Substitutions in a minibinder against ribosomal RNA large subunit methyltransferase H

Our target is ribosomal RNA large subunit methyltransferase H from Pseudomonadota, a bacterial enzyme that methylates ribosomal RNA. The site we are looking at is formed by helices and neighboring loops, with aromatic and aliphatic side chains interspersed with charged ones.

Here is the target sequence: MKCKVISISHKPSSWEKEALQFYLKQLPKHIKISSVDVKPNSSKSMDQSLILDAECNEVLRHINKTEYTILWDRLGKKISSHGFADLIQDKADAGQDINFIIGGALGASDHLFQSSQLVLSASDLTFPHRLFKIFLIEQIYRACAIKNNHPYHK

We start from this helical minibinder of 70 residues: GPEEVRARLWGEYMASMATLQAKHAKEFEAVGEGEGAPELAKAQTAELERTFKRDMLRVMREVRKARRAQ

This is the structural model for those sequences.
């Protein structure tokens, strides 16, 4: 199963890159993660809705109709670790690849919500989006551990 | 071994994050949508970033240490 993590974020710092590589290397071989960073638009001359639309258009260039697209946004449905593990396993069993979208500081456009098959939330609190990528990789690892009854999950 | 160290430290991290989220929720309840809400949100974000960085680096350091000991 292939998972594409699409993040509207600035380039990671050196410690963030090292952390990402560390956690990515520990995923099971059947889970292949790729990462795409979409640069946030910081123009003061653009309306926020135009910024969100431009970010959405750039994100949509990286997804295919055959892939299951999940948007992470605080307005999404909350999911437990076991619920997330079931979701990952169900898509793997169906042979369906997944896109995970992490919105920028301004959130996500309505168009991006409507283009996503599922909208999930990890927390009601604001979470820095570039750090969320590291957290997401670990949650995918935990989901795999749950399904394999690996001691890590206990 | 390295897997056991990772599992223990991530368990500690998840408990720490749950505690921090509960603390932040209580702080937000006290302020609501009052004048201090933006400053509180900024402080909570900074605390979350510091905690996350600290814990992720600790997991990396200790797992690498355990691998070298094998």
């Amino acid at each position: 199963m292939k998972c594409k993590v699409i993040s509207i974020s600035h380039k990671p710092s050196s410690w963030e890159k090292e952390a990402l590589q560390f956690y990515l290397k520990q995923l099971p071989k059947h889970i292949k993660i790729s990462s795409v960073d979409v640069k946030p638009n910081s123009s003061k001359s653009m309306d926020q809705s135009l910024i969100l639309d431009a970010e959405c258009n750039e994100v949509l260039r990286h997804i295919n109709k055959t892939e299951y697209t999940i948007l992470w946004d605080r307005l999404g449905k909350k999911i437990s670790s076991h619920g997330f593990a079931d979701l990952i396993q169900d898509k793997a069993d169906a042979g369906q690849d997944i896109n995970f979208i992490i919105g920028g500081a301004l959130g996500a456009s309505d168009h991006l919500f409507q283009s996503s098959q599922l909208v999930l939330s990890a927390s009601d609190l604001t979470f820095p989006h570039r750090l969320f990528k590291i957290f997401l990789i670990e949650q995918i690892y935990r989901a795999c551990a749950i399904k394999n009854n690996h001691p890590y999950h206990k | 071994g390295p897997e056991e160290v990772r599992a223990r430290l991530w368990g500690e991290y998840m408990a720490s994050m749950a505690t921090l989220q509960a603390k932040h929720a209580k702080e937000f309840e006290a302020v609501g949508e009052g004048e201090g809400a933006p400053e509180l949100a900024k402080a909570q974000t900074a605390e979350l970033e510091r905690t996350f960085k600290r814990d992720m680096l600790r997991v990396m350091r200790e797992v690498r240490k355990a691998r070298r000991a094998q």

On the target, one helix presents Trp15, Glu18, Ala19, Phe22 and Tyr23, and another presents Leu131, Ile134, Phe135, Glu138 and Tyr141. Its loops supply Tyr152 and the stretch from Asp124 to Pro128. From here on I identify target residues as such, and all others belong to the binder.

The structures are computed, as is every judgment that binding rises, falls or holds; nothing here is measured. Each mutant is built from the best design so far, the incumbent, and compared with it.

We begin with isoleucine in place of Met17, a first-helix residue with no persistent target contact. The substitution is predicted to be tolerated, and the starting design remains the incumbent. Isoleucine finds no steady partner either. Some contacts disappear elsewhere, including the salt bridge from Arg6 to target Glu138, without evident cost.

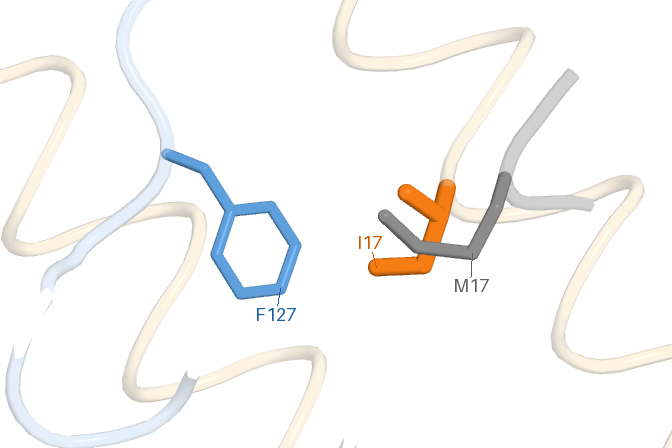
Isoleucine in place of Met17 near target Phe127, with the old side chain gray, the new one orange and the target blue. Throughout, dashed lines are the polar contacts of just the one model drawn; the text goes by what most predictions agree on, which may be fewer bonds.

Next comes arginine in place of Met56, on the second helix. The methionine lies against target Tyr23 and Ile134, and its backbone hydrogen-bonds to that tyrosine. Predicted affinity decreases. The mutant has no reliable modelled placement, but a reasonable inference is that this hydrophobic patch poorly compensates a charged group for the water it must shed.

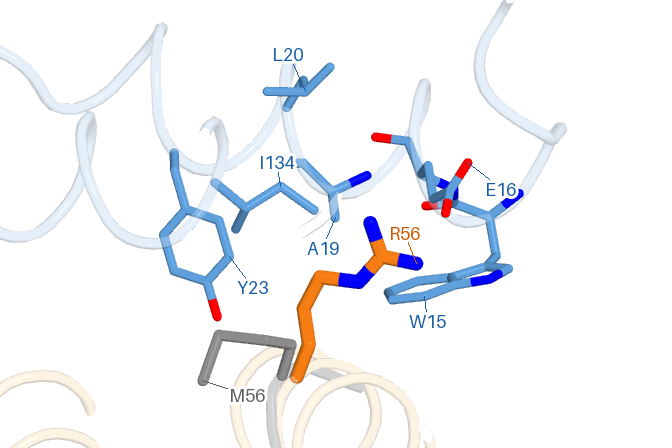
Arginine in place of Met56, overlaid on the earlier design's pose, near target Trp15, Ala19, Tyr23 and Ile134.

Now take valine in place of His24 together with isoleucine in place of Glu49. The old residues touch target Leu125 and Pro128, respectively. The calculation disfavors the pair and leaves its position on the target uncertain. Both newcomers branch close to the backbone, which can destabilize a helix, but we cannot assign the loss to either one.

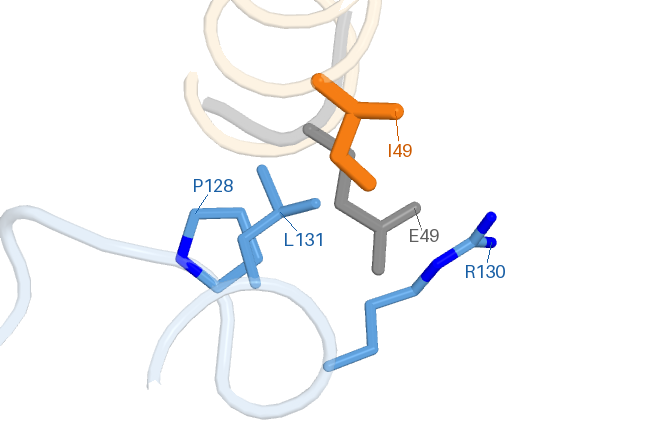
Isoleucine in place of Glu49, with target Pro128, Arg130 and Leu131.

Consider histidine in place of Arg6. This first-helix arginine hydrogen-bonds to target Gln26, forms a salt bridge with target Glu138, and rests against target Tyr141 and Tyr152. The result is a large predicted gain, and this mutant becomes the incumbent.

Histidine keeps those tyrosine contacts, adds packing with target Phe22 and Tyr23, and hydrogen-bonds to the latter. A compact polar ring seems to suit this aromatic neighborhood better than a long charged chain. Farther away, Gln21 gains a hydrogen bond to the backbone of target Thr126, and Met56 takes over from Leu57 against target Trp15, so the benefit may be spread across the interface.

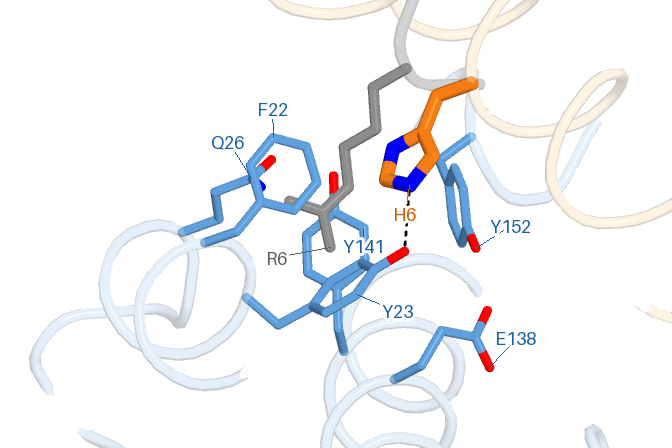
Histidine in place of Arg6, among target Phe22, Tyr23, Gln26, Glu138, Tyr141 and Tyr152.

With His6 carried forward, we try tyrosine in place of Glu4 and arginine in place of Trp10. Glu4 only grazes target Pro151, while Trp10 leans on target Tyr23 and Glu138. Predicted affinity is essentially unchanged, and neither is kept. Tyr4 has no lasting contact. Arg10 forms a salt bridge with target Glu138 but also approaches target Arg142, so attraction and repulsion may offset each other.

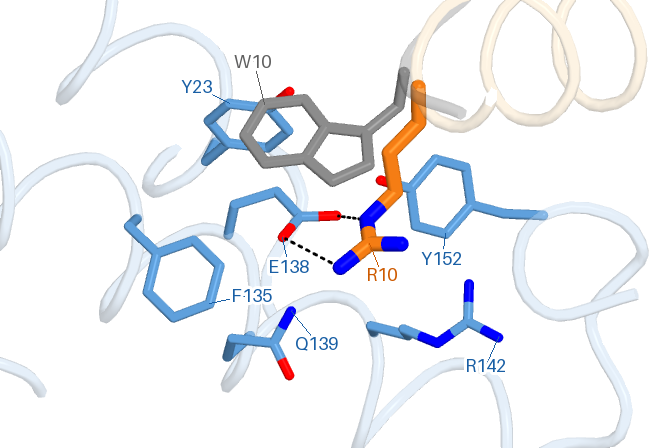
Arginine in place of Trp10, with target Tyr23, Phe135, Glu138 and Arg142.

On the second helix we put methionine in place of Leu48, which sits against target Pro128. The calculation is indifferent, so the incumbent stays. Methionine meets the same proline, apparently doing the same hydrophobic job. Gln21 gains a hydrogen bond to the backbone of target Asp124, with no visible benefit.

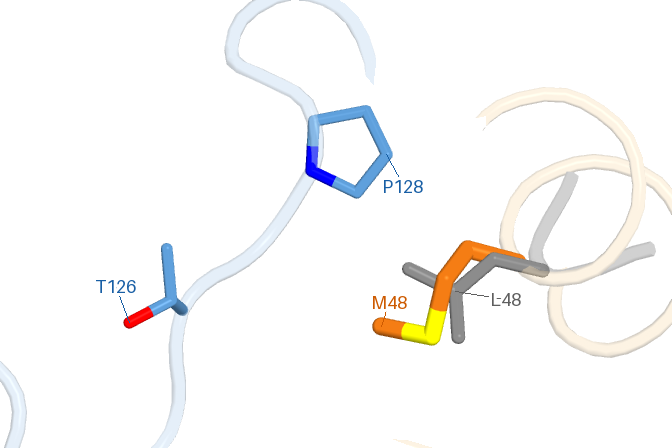
Methionine in place of Leu48, beside target Thr126 and Pro128.

The next mutant has arginine in place of His6 and glutamine in place of Met60. His6 sits among the target's aromatic rings, hydrogen-bonded to target Tyr23, and Met60 covers target Glu18, Ala19 and Phe22. Predicted affinity decreases sharply, and no dependable pose emerges. Undoing the earlier histidine substitution probably contributes. A polar amide may also suit the methionine's surface poorly, but this pair cannot establish that.

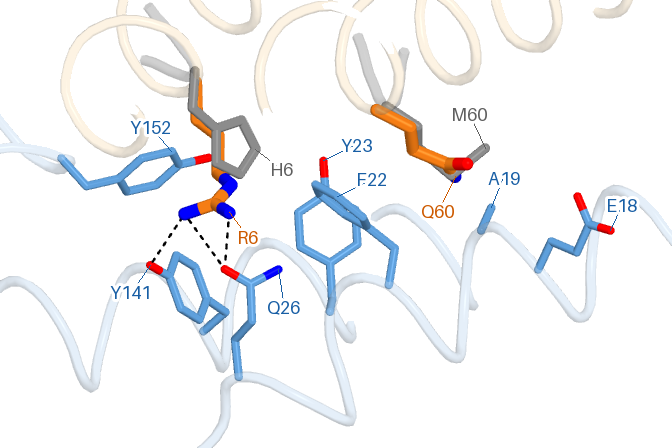
Arginine in place of His6 and glutamine in place of Met60, with target Glu18, Ala19, Phe22, Tyr23 and Tyr141.

Now we combine asparagine in place of Ala7 with leucine in place of Val59. Ala7 contacts target Tyr152, and Val59 scarcely reaches target Tyr23. The pair is predicted to be advantageous, and both join His6 in the new incumbent.

Leu59 settles against target Phe22, while Asn7 only brushes target Arg142 and Tyr152. His6 exchanges its contacts with target Phe22 and Tyr152 for target Glu138, Thr45 picks up target Pro128, and Glu3 leaves target His150. Leucine's longer reach is a plausible explanation, although neither substitution is tested alone.

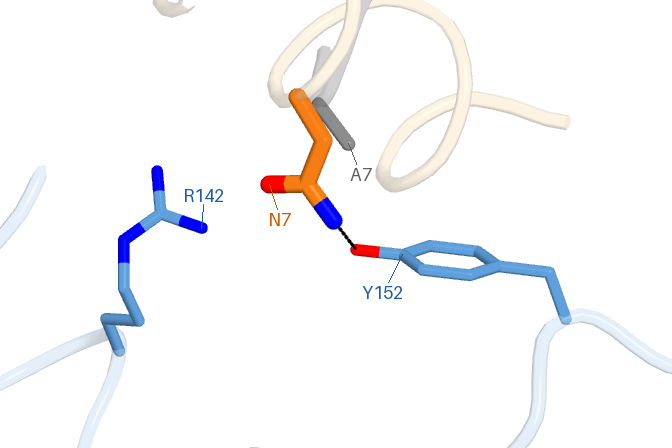
Asparagine in place of Ala7, near target Arg142 and Tyr152.

On this background we try glutamate in place of Thr19, which has no steady partner, and methionine in place of Leu48, which touches target Pro128. There is no appreciable predicted gain or loss, and neither is retained. Glu19 stays unengaged, methionine keeps the proline contact, and Gln21 again bonds to the backbone of target Asp124. The packing seems to be equivalent.

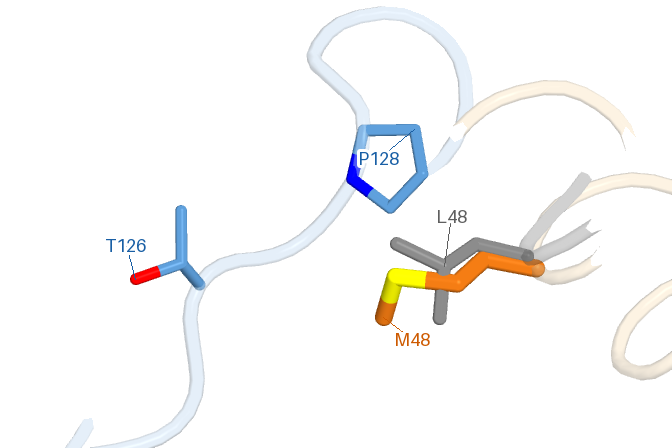
Methionine in place of Leu48 in the mutant carrying Glu19, with target Thr126 and Pro128.

Then comes methionine in place of Leu48 alone, with the leucine still resting on target Pro128. Predicted affinity holds level, and leucine stays. The proline contact is preserved, which suggests that either side chain serves and that the previous pair was not hiding opposing effects.

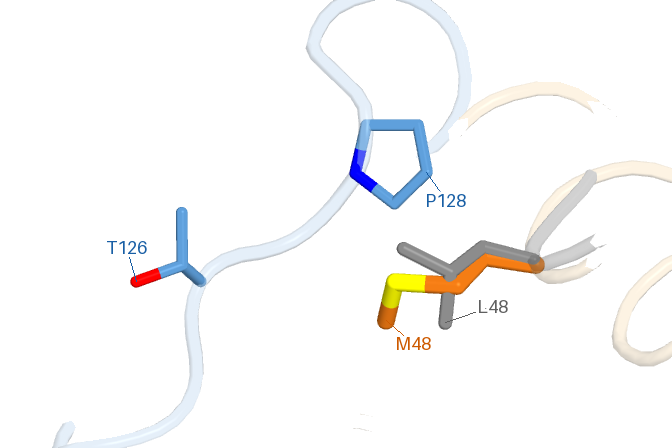
Methionine in place of Leu48 as a single substitution, with target Thr126 and Pro128.

What about valine in place of His6? The histidine now packs with target Tyr23, Glu138 and Tyr141 and hydrogen-bonds to the first of these. This mutant is strongly disfavored by the calculation. Valine touches target Phe22, Tyr23 and Tyr152, but its side chain cannot form a hydrogen bond, and Phe52 loses target Phe127. New contacts from Asn7 and Trp10 do not compensate. I infer that this position depends on histidine's shape and polarity as well as on packing.

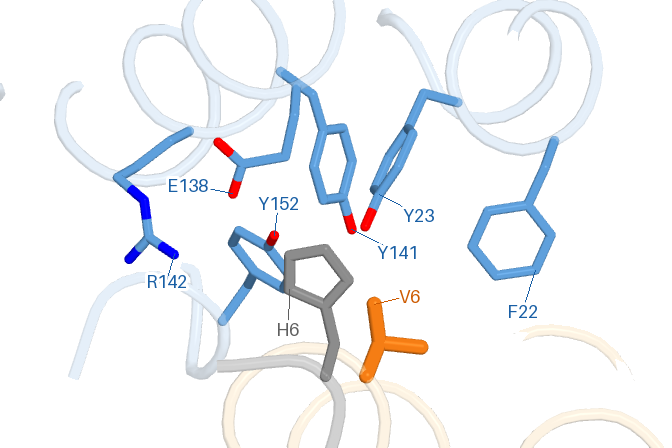
Valine in place of His6, among target Phe22, Tyr23, Glu138, Tyr141 and Tyr152.

We move along the first helix to glutamate in place of Ala30, which makes no regular contact with the target. The change is predicted to be neutral and is set aside. Glutamate makes none either, so its charge presumably stays in the solvent.

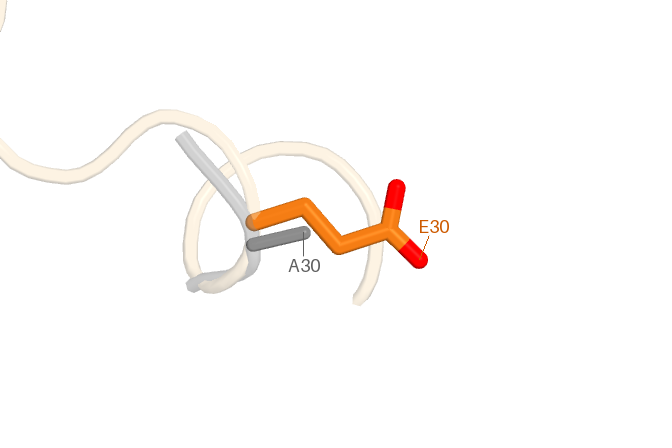
Glutamate in place of Ala30, with no target residue close enough to draw.

On the second helix, take lysine in place of Thr45 and serine in place of Leu57. Thr45 lies against target Pro128, whereas Leu57 only skims target Trp15 and Glu18. We get a large predicted loss. Neither new residue holds a contact, the binder shifts, and Met56 loses target Ala19. These peripheral residues may help seat the helix, and serine may also weaken it, but their effects cannot be separated.

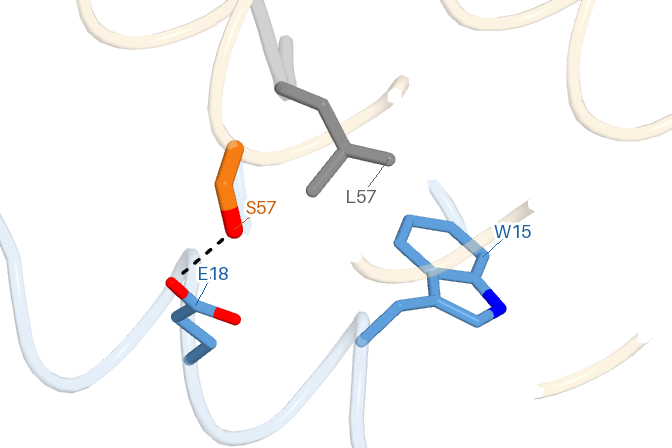
Serine in place of Leu57, near target Trp15 and Glu18.

Next is tryptophan in place of Val63, which contacts target Phe22. It is predicted to be tolerated, with no advantage over the incumbent. The larger ring reaches target Gln26 as well, and Met56 gains target Phe22, but Arg67 loses its hydrogen bond to target Gln26. The added packing and lost bond may roughly cancel.

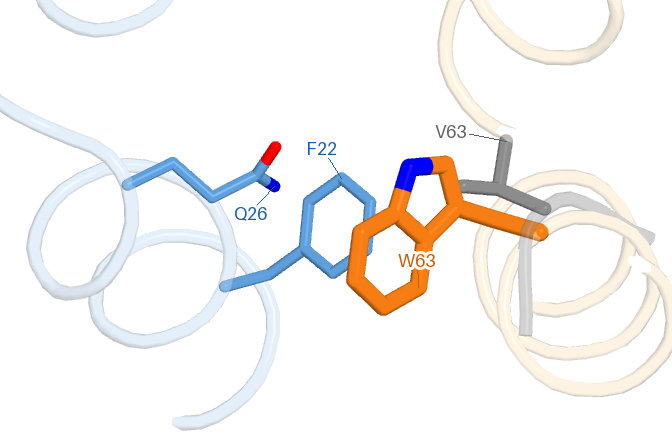
Tryptophan in place of Val63, beside target Phe22 and Gln26.

Here we have histidine in place of Ser16, which has no consistent target contact, plus methionine in place of Leu48, the neighbor of target Pro128. The calculation shows no clear preference, so the incumbent stands. His16 finds no partner and methionine keeps the proline contact. The bond from Gln21 to the backbone of target Asp124 reappears, and again seems to add little.

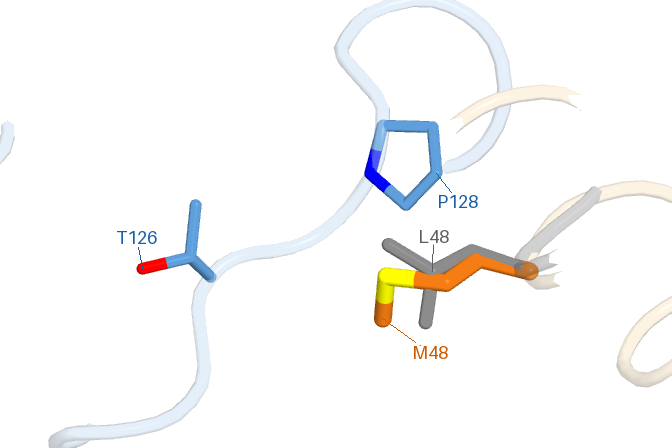
Methionine in place of Leu48 in the mutant carrying His16, with target Thr126 and Pro128.

One residue along, we put alanine in place of Glu49, which rests on target Pro128 and Leu131. Predicted affinity is about the same, and glutamate stays. Alanine hardly reaches either partner, and Met56 loses target Ala19. The glutamate's packing therefore appears dispensable.

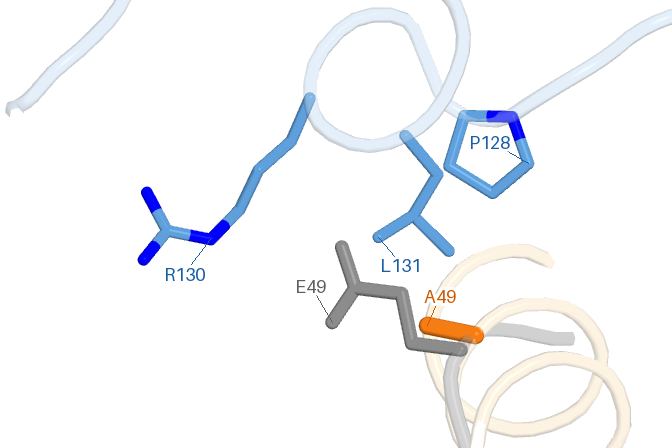
Alanine in place of Glu49, with target Pro128, Arg130 and Leu131.

Now consider leucine in place of Glu3 with phenylalanine in place of Met14. Glu3 makes glancing contact with target Tyr141 and Ala145, and Met14 lies against target Phe127 and Phe135. The combination is predicted to be damaging. Leu3 reaches target His150 and Tyr152, and Phe14 keeps the methionine's partners while adding target Leu125, although Thr45 loses target Pro128. These contacts do not readily explain the loss or tell us which substitution causes it.

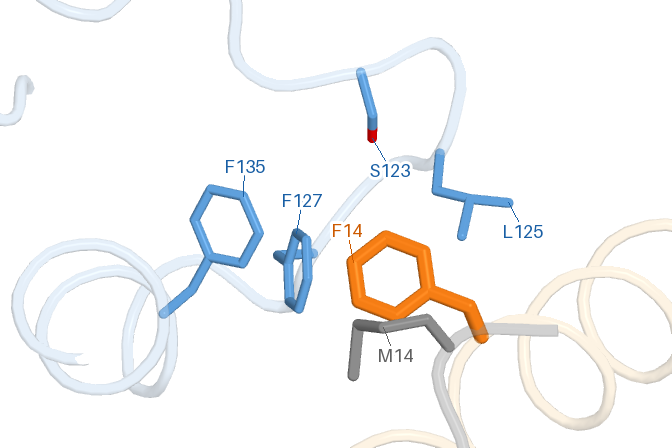
Phenylalanine in place of Met14, among target Ser123, Leu125, Phe127 and Phe135.

Near the start of the chain we try valine in place of Glu4, which in this incumbent touches target Tyr152. Predicted binding is preserved but not improved, so glutamate remains. Valine has no stable contact, suggesting that the original one contributes little.

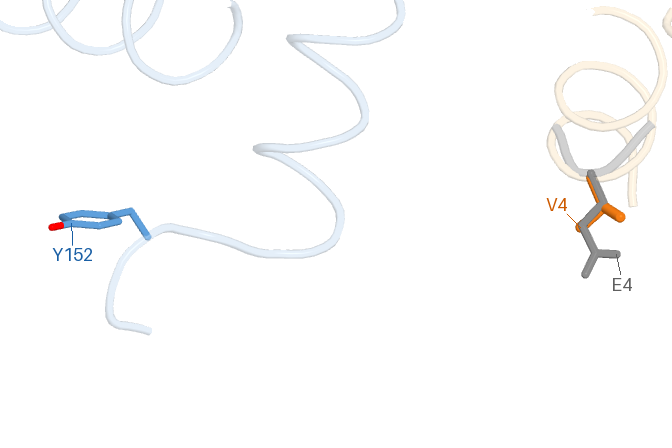
Valine in place of Glu4, near target Tyr152.

We turn to phenylalanine in place of Ala18, which is just within reach of target Leu125. The calculation treats this as neutral, and it is not adopted. The ring does pack against that leucine, but the contact may be too peripheral to matter.

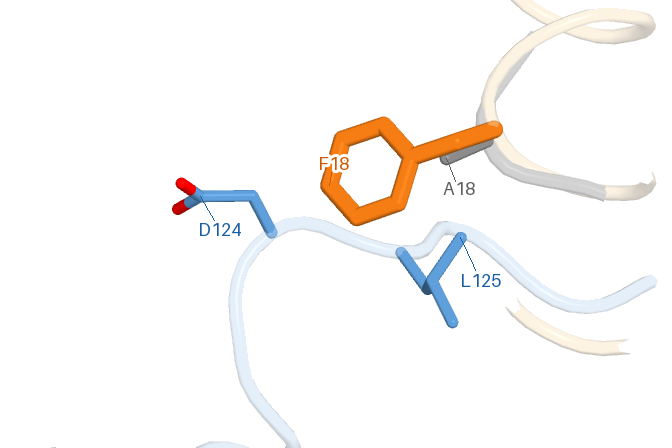
Phenylalanine in place of Ala18, beside target Asp124 and Leu125.

The best design overall thus carries histidine in place of Arg6, asparagine in place of Ala7 and leucine in place of Val59. It shows a large predicted gain over the start, and its interface is modelled with confidence.

Here is its sequence: GPEEVHNRLWGEYMASMATLQAKHAKEFEAVGEGEGAPELAKAQTAELERTFKRDMLRLMREVRKARRAQ

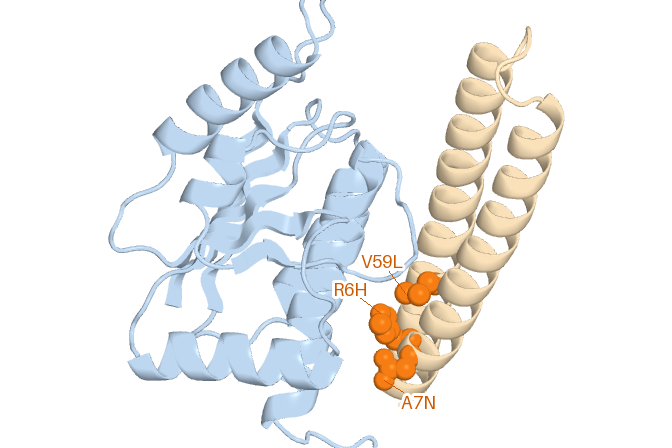
The whole final complex, with the target pale blue, the binder pale orange and the side chains that differ from the start as orange spheres.

So what does this target want from a binder? Most clearly, the predictions favor histidine at position 6, a compact ring that fits among the target's aromatics and hydrogen-bonds to target Tyr23. They also favor Leu59, against target Phe22, together with Asn7.

The modelled interface rests on hydrophobic side chains. Phe52, Met56, Met60 and Val63 cover the surface around target Trp15, Ala19, Phe22 and Ile134, while Trp10 and Met14 meet target Phe135. Polar contacts border them, from Gln21 to the backbone of target Thr126, Arg64 to target Glu18, and Arg67 to target Gln26, though those binder positions are never varied.

The predictions argue against arginine or valine at position 6 and arginine at position 56. They also favor keeping His24 with Glu49, Thr45 with Leu57, and Glu3 with Met14 over the paired replacements tried, though the residue responsible in each pair is unresolved. There is room for methionine at 48, alanine at 49 and larger rings at 18 and 63, but simply adding contacts brings no assurance of a predicted gain.